# Designing a nanobody against Ureaplasma UreE

The target is the UreE urease accessory N-terminal domain-containing protein from Ureaplasma.

Target sequence, possibly one domain of the protein: MIYKEIVRNIIKHPLILPDGKHYHLHKILTSKDELRKGEVTLVAENGKEYTVDLSAFVDLLVDGDCIFDDNHSLVALYFDDAK

Starting nanobody, numbered sequentially along the chain: QLQLVESGGGLVQPGGSLRLSCEASGFTFSSSDMGWYRQAPGKQRELVAYILYYGSTIYADSVKGRFTISRDNAKNTVYLQMNSLRPEDTAIYYCAKASVDSDGEVEWYWGKGTPVTVSS

Predicted structure:
Amino acid sequence: MIYKEIVRNIIKHPLILPDGKHYHLHKILTSKDELRKGEVTLVAENGKEYTVDLSAFVDLLVDGDCIFDDNHSLVALYFDDAK
Amino acid sequence: QLQLVESGGGLVQPGGSLRLSCEASGFTFSSSDMGWYRQAPGKQRELVAYILYYGSTIYADSVKGRFTISRDNAKNTVYLQMNSLRPEDTAIYYCAKASVDSDGEVEWYWGKGTPVTVSS
């Protein structure tokens, strides 16, 4: 599976969940330079791998942008601004 | 028990300044991302400012240049410095933390809020 879109931003639109509903959040710490390479495989904090190609709009990406939301799990990108 | 206690709200004239504080307890503050959100009557809660545990900050466009989020890990406190306040900044301001447990489940924690009124 190659993820090519941002589906939401978890920081700008936080989860306000009804009672009993839970999400799993998986953070990917990466850089815009890495994403400019095109198709890349990233490793989330839980060790899972995600293959993305976001190079078409990498300059628009911000912290908390999610590549995946299936109503149970979120996978969100975070950028270290140290280069 | 996880607690988020906001303070520093009040009534202020347009152009004025306020500093909000959020004292946190019941979790490892220095490794946590923290945020300020606000909600005006009849509106959805919206991002104001967010600070990641490594120091990176995110602001809503409407507050950039006027508001500054900061943290003091020694005091388990996150701050919001609000300058050049406008009537549209009137809202209840909430401190926020997302908590992730050992199973990866995330739950958002919100303080009780501190009201800010900007009016002449």

All structures and binding changes here are predictions from a computational model that assesses interfaces, not measurements.

## The CDR2 and CDR3 contacts

Q: The starting nanobody is the first reference for comparison. What does Tyr50Pro/Asp103Tyr, spanning CDR2 and CDR3, do to it?

A: The mutant is predicted to bind worse. In the reference, Tyr50 rests on target Ile11, and the Asp103 backbone hydrogen-bonds to target His24. Proline may distort the strand around position 50, but the mutant cannot be placed reliably, and either replacement could be responsible. Neither is kept.

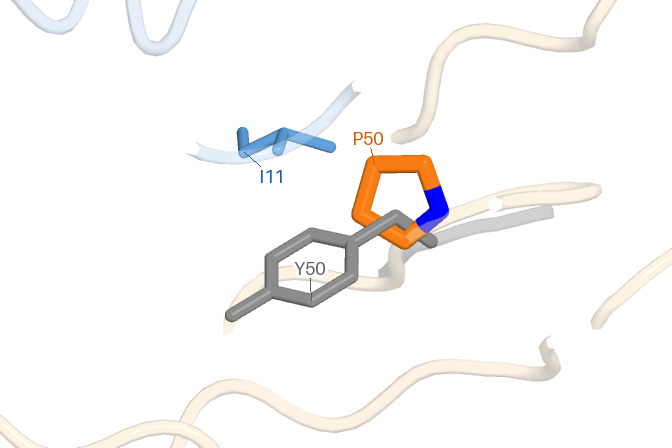
Tyr50Pro, overlaid on the earlier pose beside target Ile11, with the old side chain gray, the new one orange and the target blue. Here and below, any dashes link polar atoms that lie close in one sampled model; the text follows the consensus of the predictions, so the two can differ.

Q: What about shortening a CDR3 acid with Glu105Asp?

A: Predicted binding is essentially unchanged, so Glu105 stays. Glutamate lies against target His22 and His24, while aspartate keeps the first contact and hydrogen-bonds to His24. The two acids seem interchangeable here.

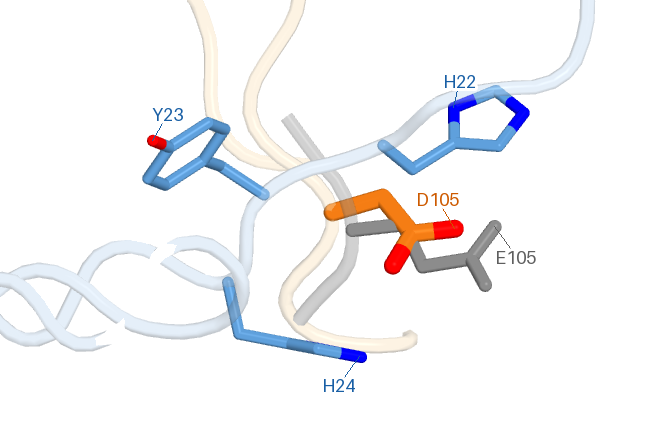
Glu105Asp beside target His22, Tyr23 and His24.

Q: How does Asp103Gly/Glu105Gly/Val106Ala/Trp108Arg, all in CDR3, fare?

A: The predicted effect is roughly neutral, and the reference stands. The original residues contact target His22 through Leu25, with Trp108 covering target Ile10, Pro14 and Leu15. The mutant has no dependable pose, so this is weak evidence that those contacts are dispensable.

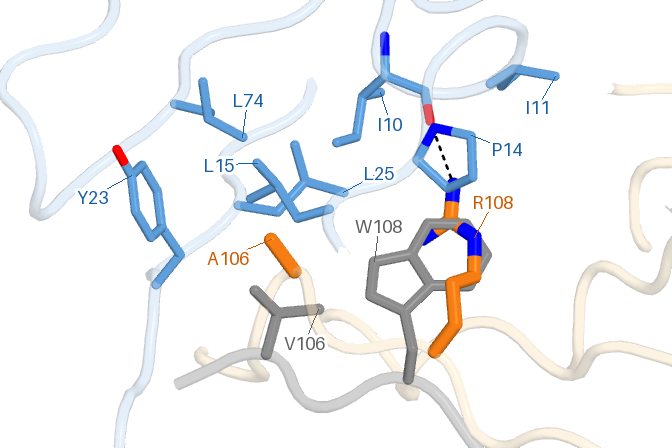
Val106Ala/Trp108Arg with target Ile10, Pro14, Leu15, Tyr23 and Leu25.

Q: What follows from Tyr54Arg/Gly104Gln, in CDR2 and CDR3?

A: The pair is computed to be about neutral and is dropped. Tyr54 and Gly104 hydrogen-bond to the backbones of target Phe79 and Leu25 respectively, whereas their replacements only graze the target. The contacts do not explain why these losses cost so little.

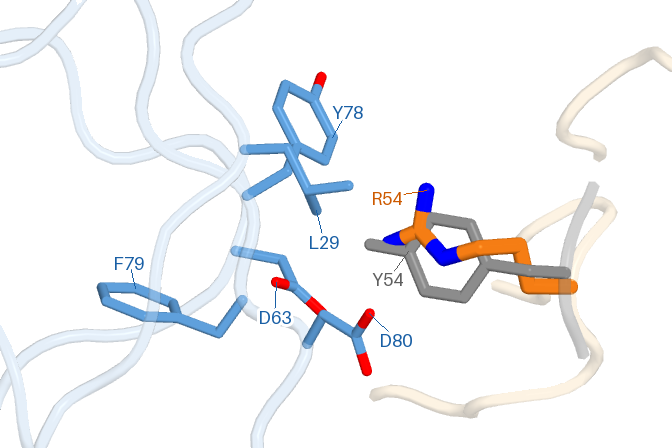
Tyr54Arg near target Leu29, Asp63, Phe79 and Asp80.

Q: What if Glu105Gln swaps the CDR3 acid for an amide?

A: This mutant is predicted to bind better and becomes the reference. Gln105 keeps the contact with target His22 but gives up His24. Elsewhere, Ser56 and Trp108 gain hydrogen bonds to target Asp63 and Tyr23 respectively, Ile58 reaches target Lys12, and Trp110 leaves target Pro14. Since aspartate makes little difference, the benefit may come from removing the charge while preserving length.

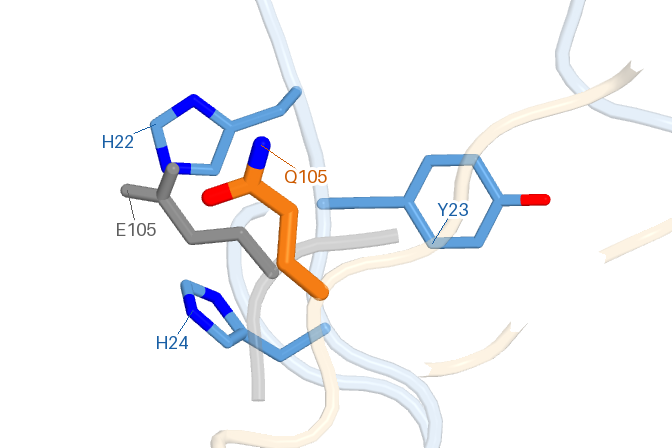
Glu105Gln beside target His22, Tyr23 and His24.

Q: Leu52Ser/Gln105Asn shortens a side chain in both CDR2 and CDR3. What results?

A: The predicted effect is strongly negative, and both are discarded. Leu52 lies against target Asp63 and Tyr78, and Gln105 against target His22. Shorter side chains may fail to reach these partners, although no trustworthy pose confirms this.

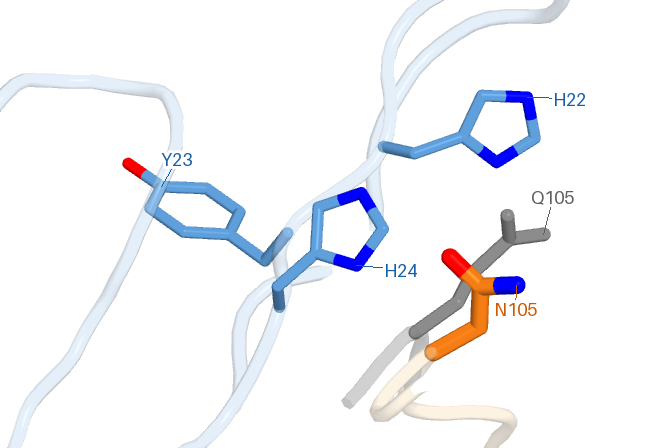
Gln105Asn with target His22, Tyr23 and His24.

Q: How does Tyr50Met/Tyr54Arg/Ile58Asn/Val106Ile, mostly in CDR2, compare?

A: It is predicted to weaken binding and is not kept. In the reference, Tyr50 and Ile58 share target Ile11, Tyr54 hydrogen-bonds to target Asp63 and Phe79, and Val106 meets target Tyr23 and Leu25. Losing nonpolar cover over Ile11 is a plausible cost, but the mutant's placement is uncertain.

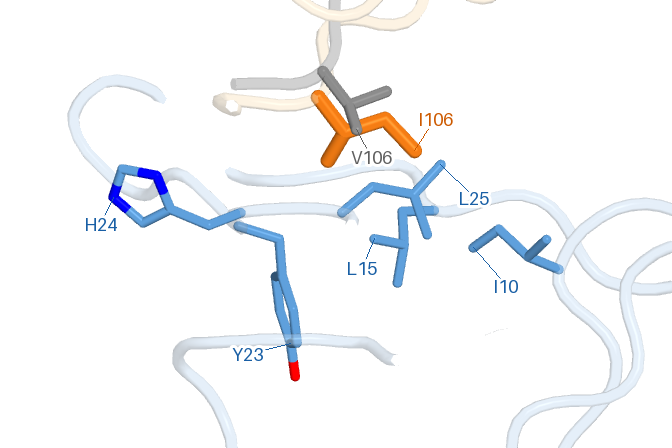
Val106Ile among target Ile10, Leu15, Tyr23 and Leu25.

## Packing around target Ile11, Tyr23 and Asp63

Q: What does extra CDR3 bulk from Val100Ile/Val106Trp do?

A: Computed binding stays about level, leaving the reference in place. Ile100 sits more fully on target Leu25 and Lys27, and Trp106 adds target Ile10. However, the Ser56 and Trp108 hydrogen bonds disappear, so gains and losses may cancel.

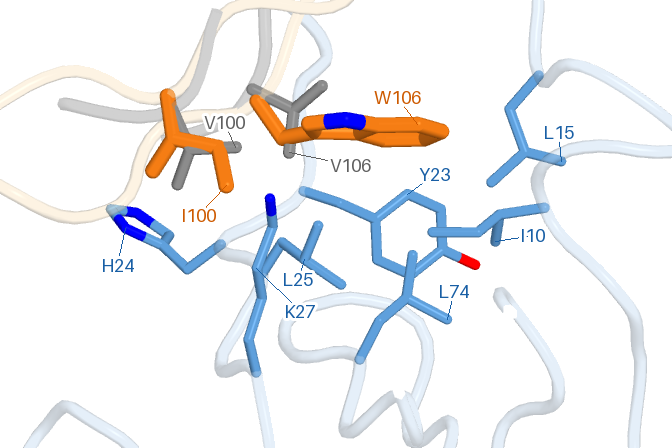
Val100Ile/Val106Trp with target Ile10, Tyr23, Leu25 and Lys27.

Q: And extra CDR2 bulk from Leu52Phe/Tyr53Trp?

A: This is computed to be unfavorable, and neither is retained. Position 52 trades target Tyr78 for Ile11, while position 53 loses its faint contact with target Asp80. Neighboring Tyr54 lets go of target Phe79 and Asp80, suggesting that the new rings displace the loop.

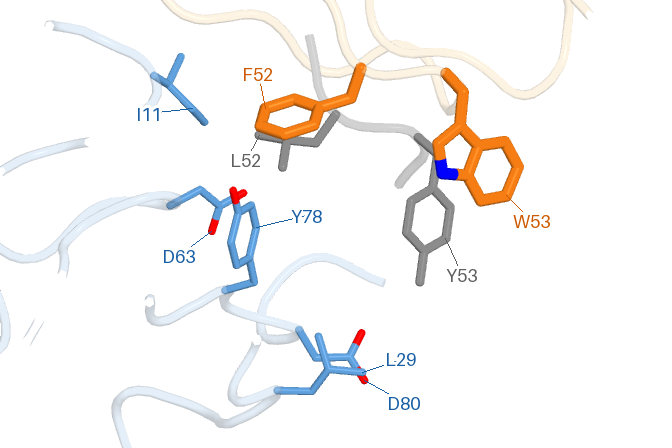
Leu52Phe/Tyr53Trp near target Ile11, Asp63, Tyr78 and Asp80.

Q: Ile58Leu/Val106Ala moves a branch in CDR2 and trims a side chain in CDR3. What happens?

A: The pair is predicted to strengthen binding and joins the reference. Leu58 keeps target Ile11 and Lys12 and exchanges Asp63 for Val62. Ala106 preserves the backbone hydrogen bond to target Tyr23, which needs no large side chain, while Val100 takes over the contact with target Leu25. Neither replacement can be credited alone.

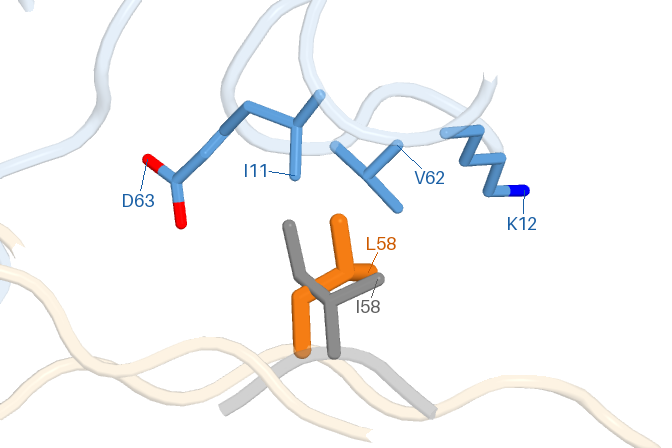
Ile58Leu beside target Ile11, Lys12, Val62 and Asp63.

Q: What is the effect of Leu58His/Asp103Tyr/Ala106Met/Trp108Met, across the same two loops?

A: The mutant is predicted to bind much worse and is set aside. It puts a polar ring where Leu58 meets target Ile11 and Val62, and removes the indole that touches target Pro14 and hydrogen-bonds to Tyr23. Either could matter, but without a reliable pose the cause remains open.

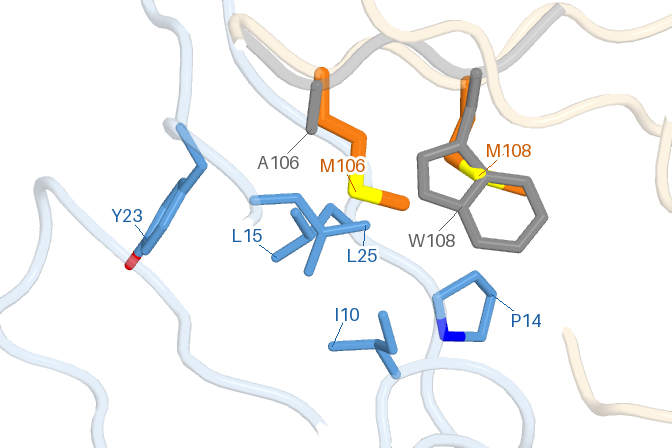
Ala106Met/Trp108Met with target Ile10, Pro14, Tyr23 and Leu25.

## The target's Asp63, Asp80 and His24 surroundings

Q: Leu52Arg/Tyr54Phe adds a charge to CDR2 and removes a hydroxyl. How does it fare?

A: The predicted effect is strongly positive, making this the reference. Where leucine only rests against target Asp63 and Tyr78, Arg52 forms salt bridges with target Asp63 and Asp80. Phe54 still touches target Asp80 but lacks tyrosine's hydrogen bonds, and Asp33 loses its salt bridge to target Lys27. The new charge pairing probably outweighs these losses, though arginine is not tested alone.

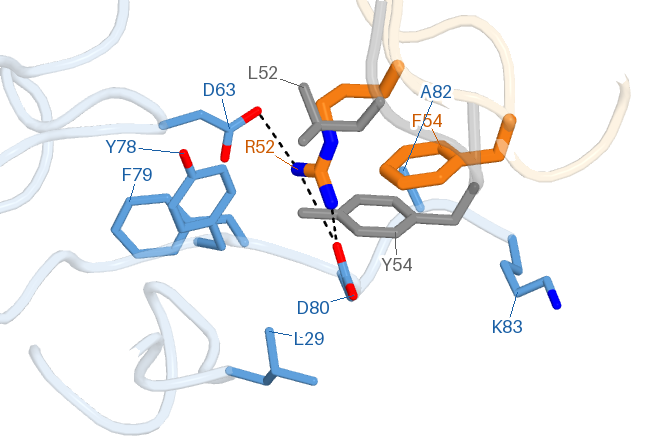
Leu52Arg/Tyr54Phe with target Asp63, Tyr78, Phe79 and Asp80.

Q: What comes of trimming CDR2 and CDR3 with Tyr50Phe/Asp103Gly?

A: It is predicted to weaken binding greatly, so the reference holds. Phe50 still meets target Ile11, and Gly103 makes a backbone hydrogen bond to target His24, which aspartate only brushes. Trp108 loses its hydrogen bond to target Tyr23, and Trp110 leaves target Ile16, but the contacts hardly account for so large a drop.

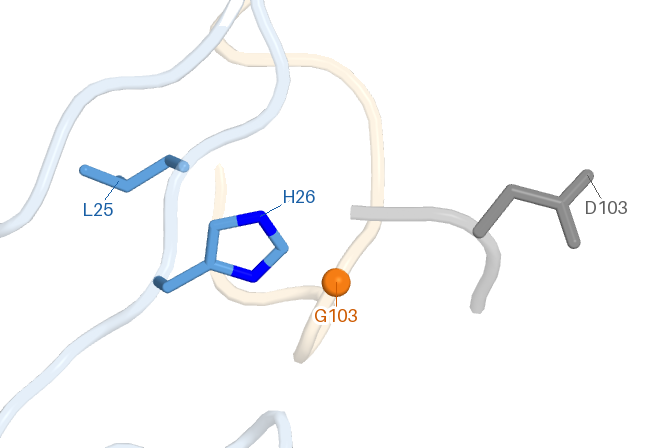
Asp103Gly near target Leu25 and His26, with the old binder overlaid on the new pose.

Q: Ser31Asp/Tyr53Lys/Ala98Leu/Asp103Glu alters all three CDRs. What is the outcome?

A: The set is computed to be favorable and is carried forward. The Lys53 and Phe54 backbones now hydrogen-bond to target Asp81, while Arg52 gives up its salt bridge to target Asp80. Asp31 has no stable partner, and Leu98 and Glu103 only skim the target. The hold on Asp81 may explain the gain, perhaps helped by lysine's positive charge, even though binder Asp33 now lies near that acid.

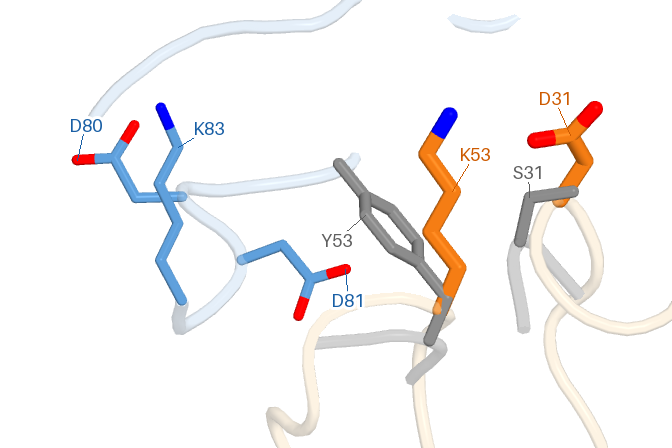
Ser31Asp/Tyr53Lys with target Asp80, Asp81 and Lys83.

## Contacts along target Ile10 to Leu25

Q: How does Phe54Tyr/Leu58Asn/Gln105Glu/Trp108Phe, split between CDR2 and CDR3, compare?

A: This mutant is predicted to bind worse and is dropped. Positions 54 and 105 keep their contacts, but Asn58 loses leucine's fit against target Ile11 and Lys12, and the Phe108 ring cannot hydrogen-bond to target Tyr23. Both losses may contribute, as may undoing Glu105Gln.

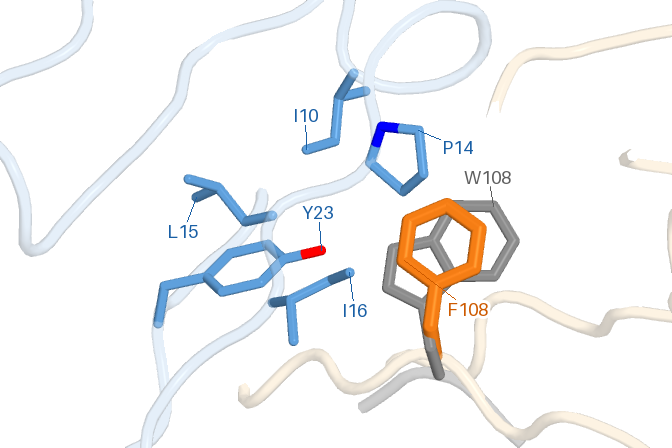
Trp108Phe among target Ile10, Pro14, Leu15 and Tyr23.

Q: What does Tyr50Pro/Ala106Leu do in those loops?

A: The predicted effect is negative, and neither stays. Pro50 still touches target Ile11, and Leu106 adds target Ile10 and Leu25. Yet Trp108 loses its hydrogen bond to target Tyr23, and Trp110 slips off target Ile16. Bulk at 106 may disturb Trp108, as also seems possible with Trp106, but proline could equally be the cause.

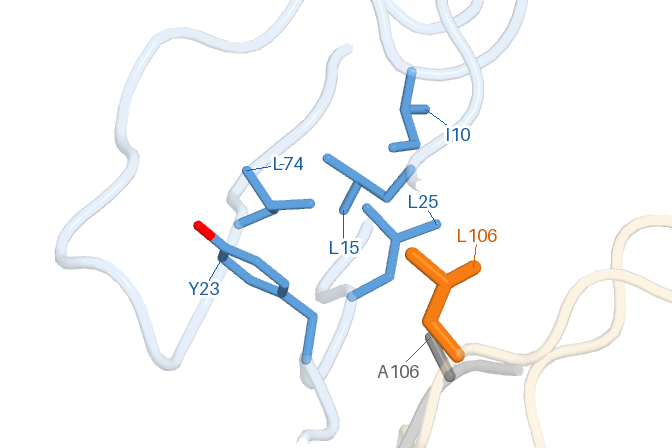
Ala106Leu beside target Ile10, Leu15, Tyr23 and Leu25.

## CDR2 and the target's C-terminal loop

Q: What if Phe54Trp/Ser56Asn enlarges the tip of CDR2?

A: The pair is computed to be unfavorable and is not adopted. Phe54 and Ser56 both hydrogen-bond to target Asp81, and Ser56 also to the backbone of target Ala82. Their replacements make only glancing contacts, and Arg52 and Lys53 lose target Asp81 too. The larger residues may leave that acid too little room.

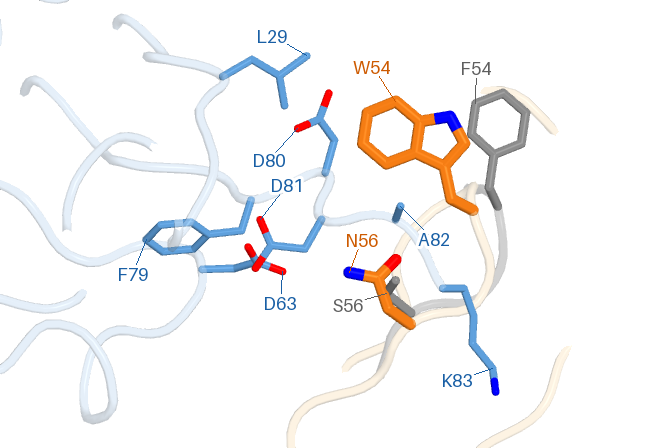
Phe54Trp/Ser56Asn with target Asp63, Phe79, Asp80, Asp81 and Ala82.

Q: How does Arg52Phe/Gln105Gly, in CDR2 and CDR3, fare?

A: It is predicted to bind far worse, so the reference remains. Phe52 touches target Ile11 and Asp63 but cannot form arginine's salt bridge, and the Lys53 and Phe54 backbones release target Asp81. Gly105 also loses the hydrogen bond to target His22. Disrupting both loops may explain the size of the effect.

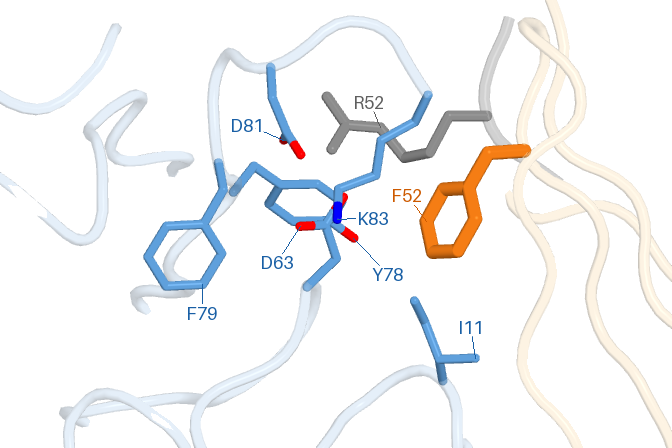
Arg52Phe near target Ile11, Asp63, Tyr78, Phe79 and Asp81.

Q: What results from Tyr50Asp/Arg52Gly, both in CDR2?

A: The pair is predicted to weaken binding and is discarded. Asp50 keeps contact with target Ile11, but Gly52 has no lasting partner, and Lys53 and Phe54 again lose their hydrogen bonds to target Asp81. This repeated loss suggests that Arg52 helps position the target's loop as well as pairing with its Asp63.

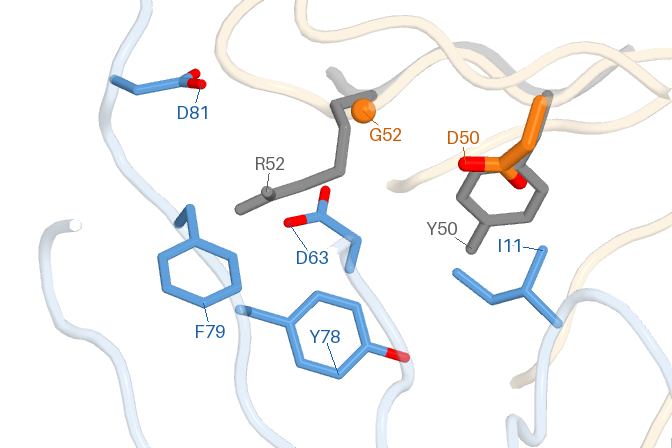
Tyr50Asp/Arg52Gly with target Ile11, Asp63, Tyr78, Phe79 and Asp81.

## The whole interface

The best design carries Ser31Asp/Leu52Arg/Tyr53Lys/Tyr54Phe/Ile58Leu/Ala98Leu/Asp103Glu/Glu105Gln/Val106Ala. It is predicted to bind far better than the starting nanobody, and its interface is modelled with confidence.

Its sequence: QLQLVESGGGLVQPGGSLRLSCEASGFTFSDSDMGWYRQAPGKQRELVAYIRKFGSTLYADSVKGRFTISRDNAKNTVYLQMNSLRPEDTAIYYCAKLSVDSEGQAEWYWGKGTPVTVSS

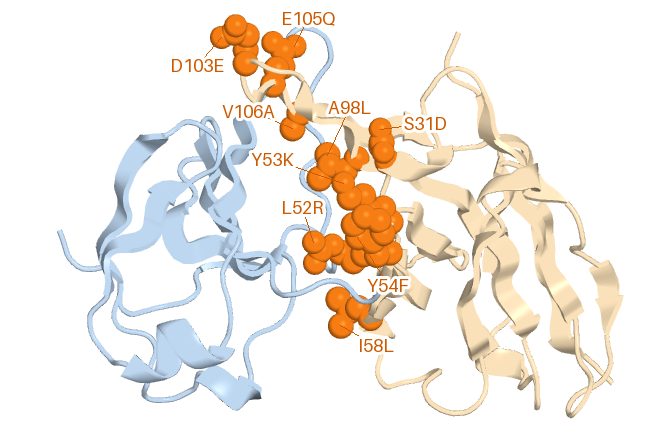
The final complex, with the target pale blue, the binder pale orange and side chains that differ from the start as orange spheres.

In CDR2, the predictions favor a binder that complements the target's acids. Arg52 pairs with target Asp63, while the backbone of binder residues 53 to 56 cradles target Asp81, with a small serine at 56. Nonpolar surfaces suit the patch around target Ile11, which binder Leu47, Tyr50 and Leu58 cover, while framework Tyr37 and Trp110 rest on target Pro14.

In CDR3, they favor backbone pairing of Gly104 and Ala106 with target Leu25 and Tyr23, neutral glutamine at 105 beside target His22, and Trp108 hydrogen-bonding to target Tyr23. Alanine suffices at 106, and no mutant with a larger residue there improves on its reference.

The predictions argue against removing Arg52, enlarging positions 54 and 56 together, putting a polar residue at 58 or restoring an acid at 105. Every mutant that replaces Tyr50 is also predicted to bind worse. Apart from the preference at 105, these lessons rest on combined replacements, so each position's share remains an inference.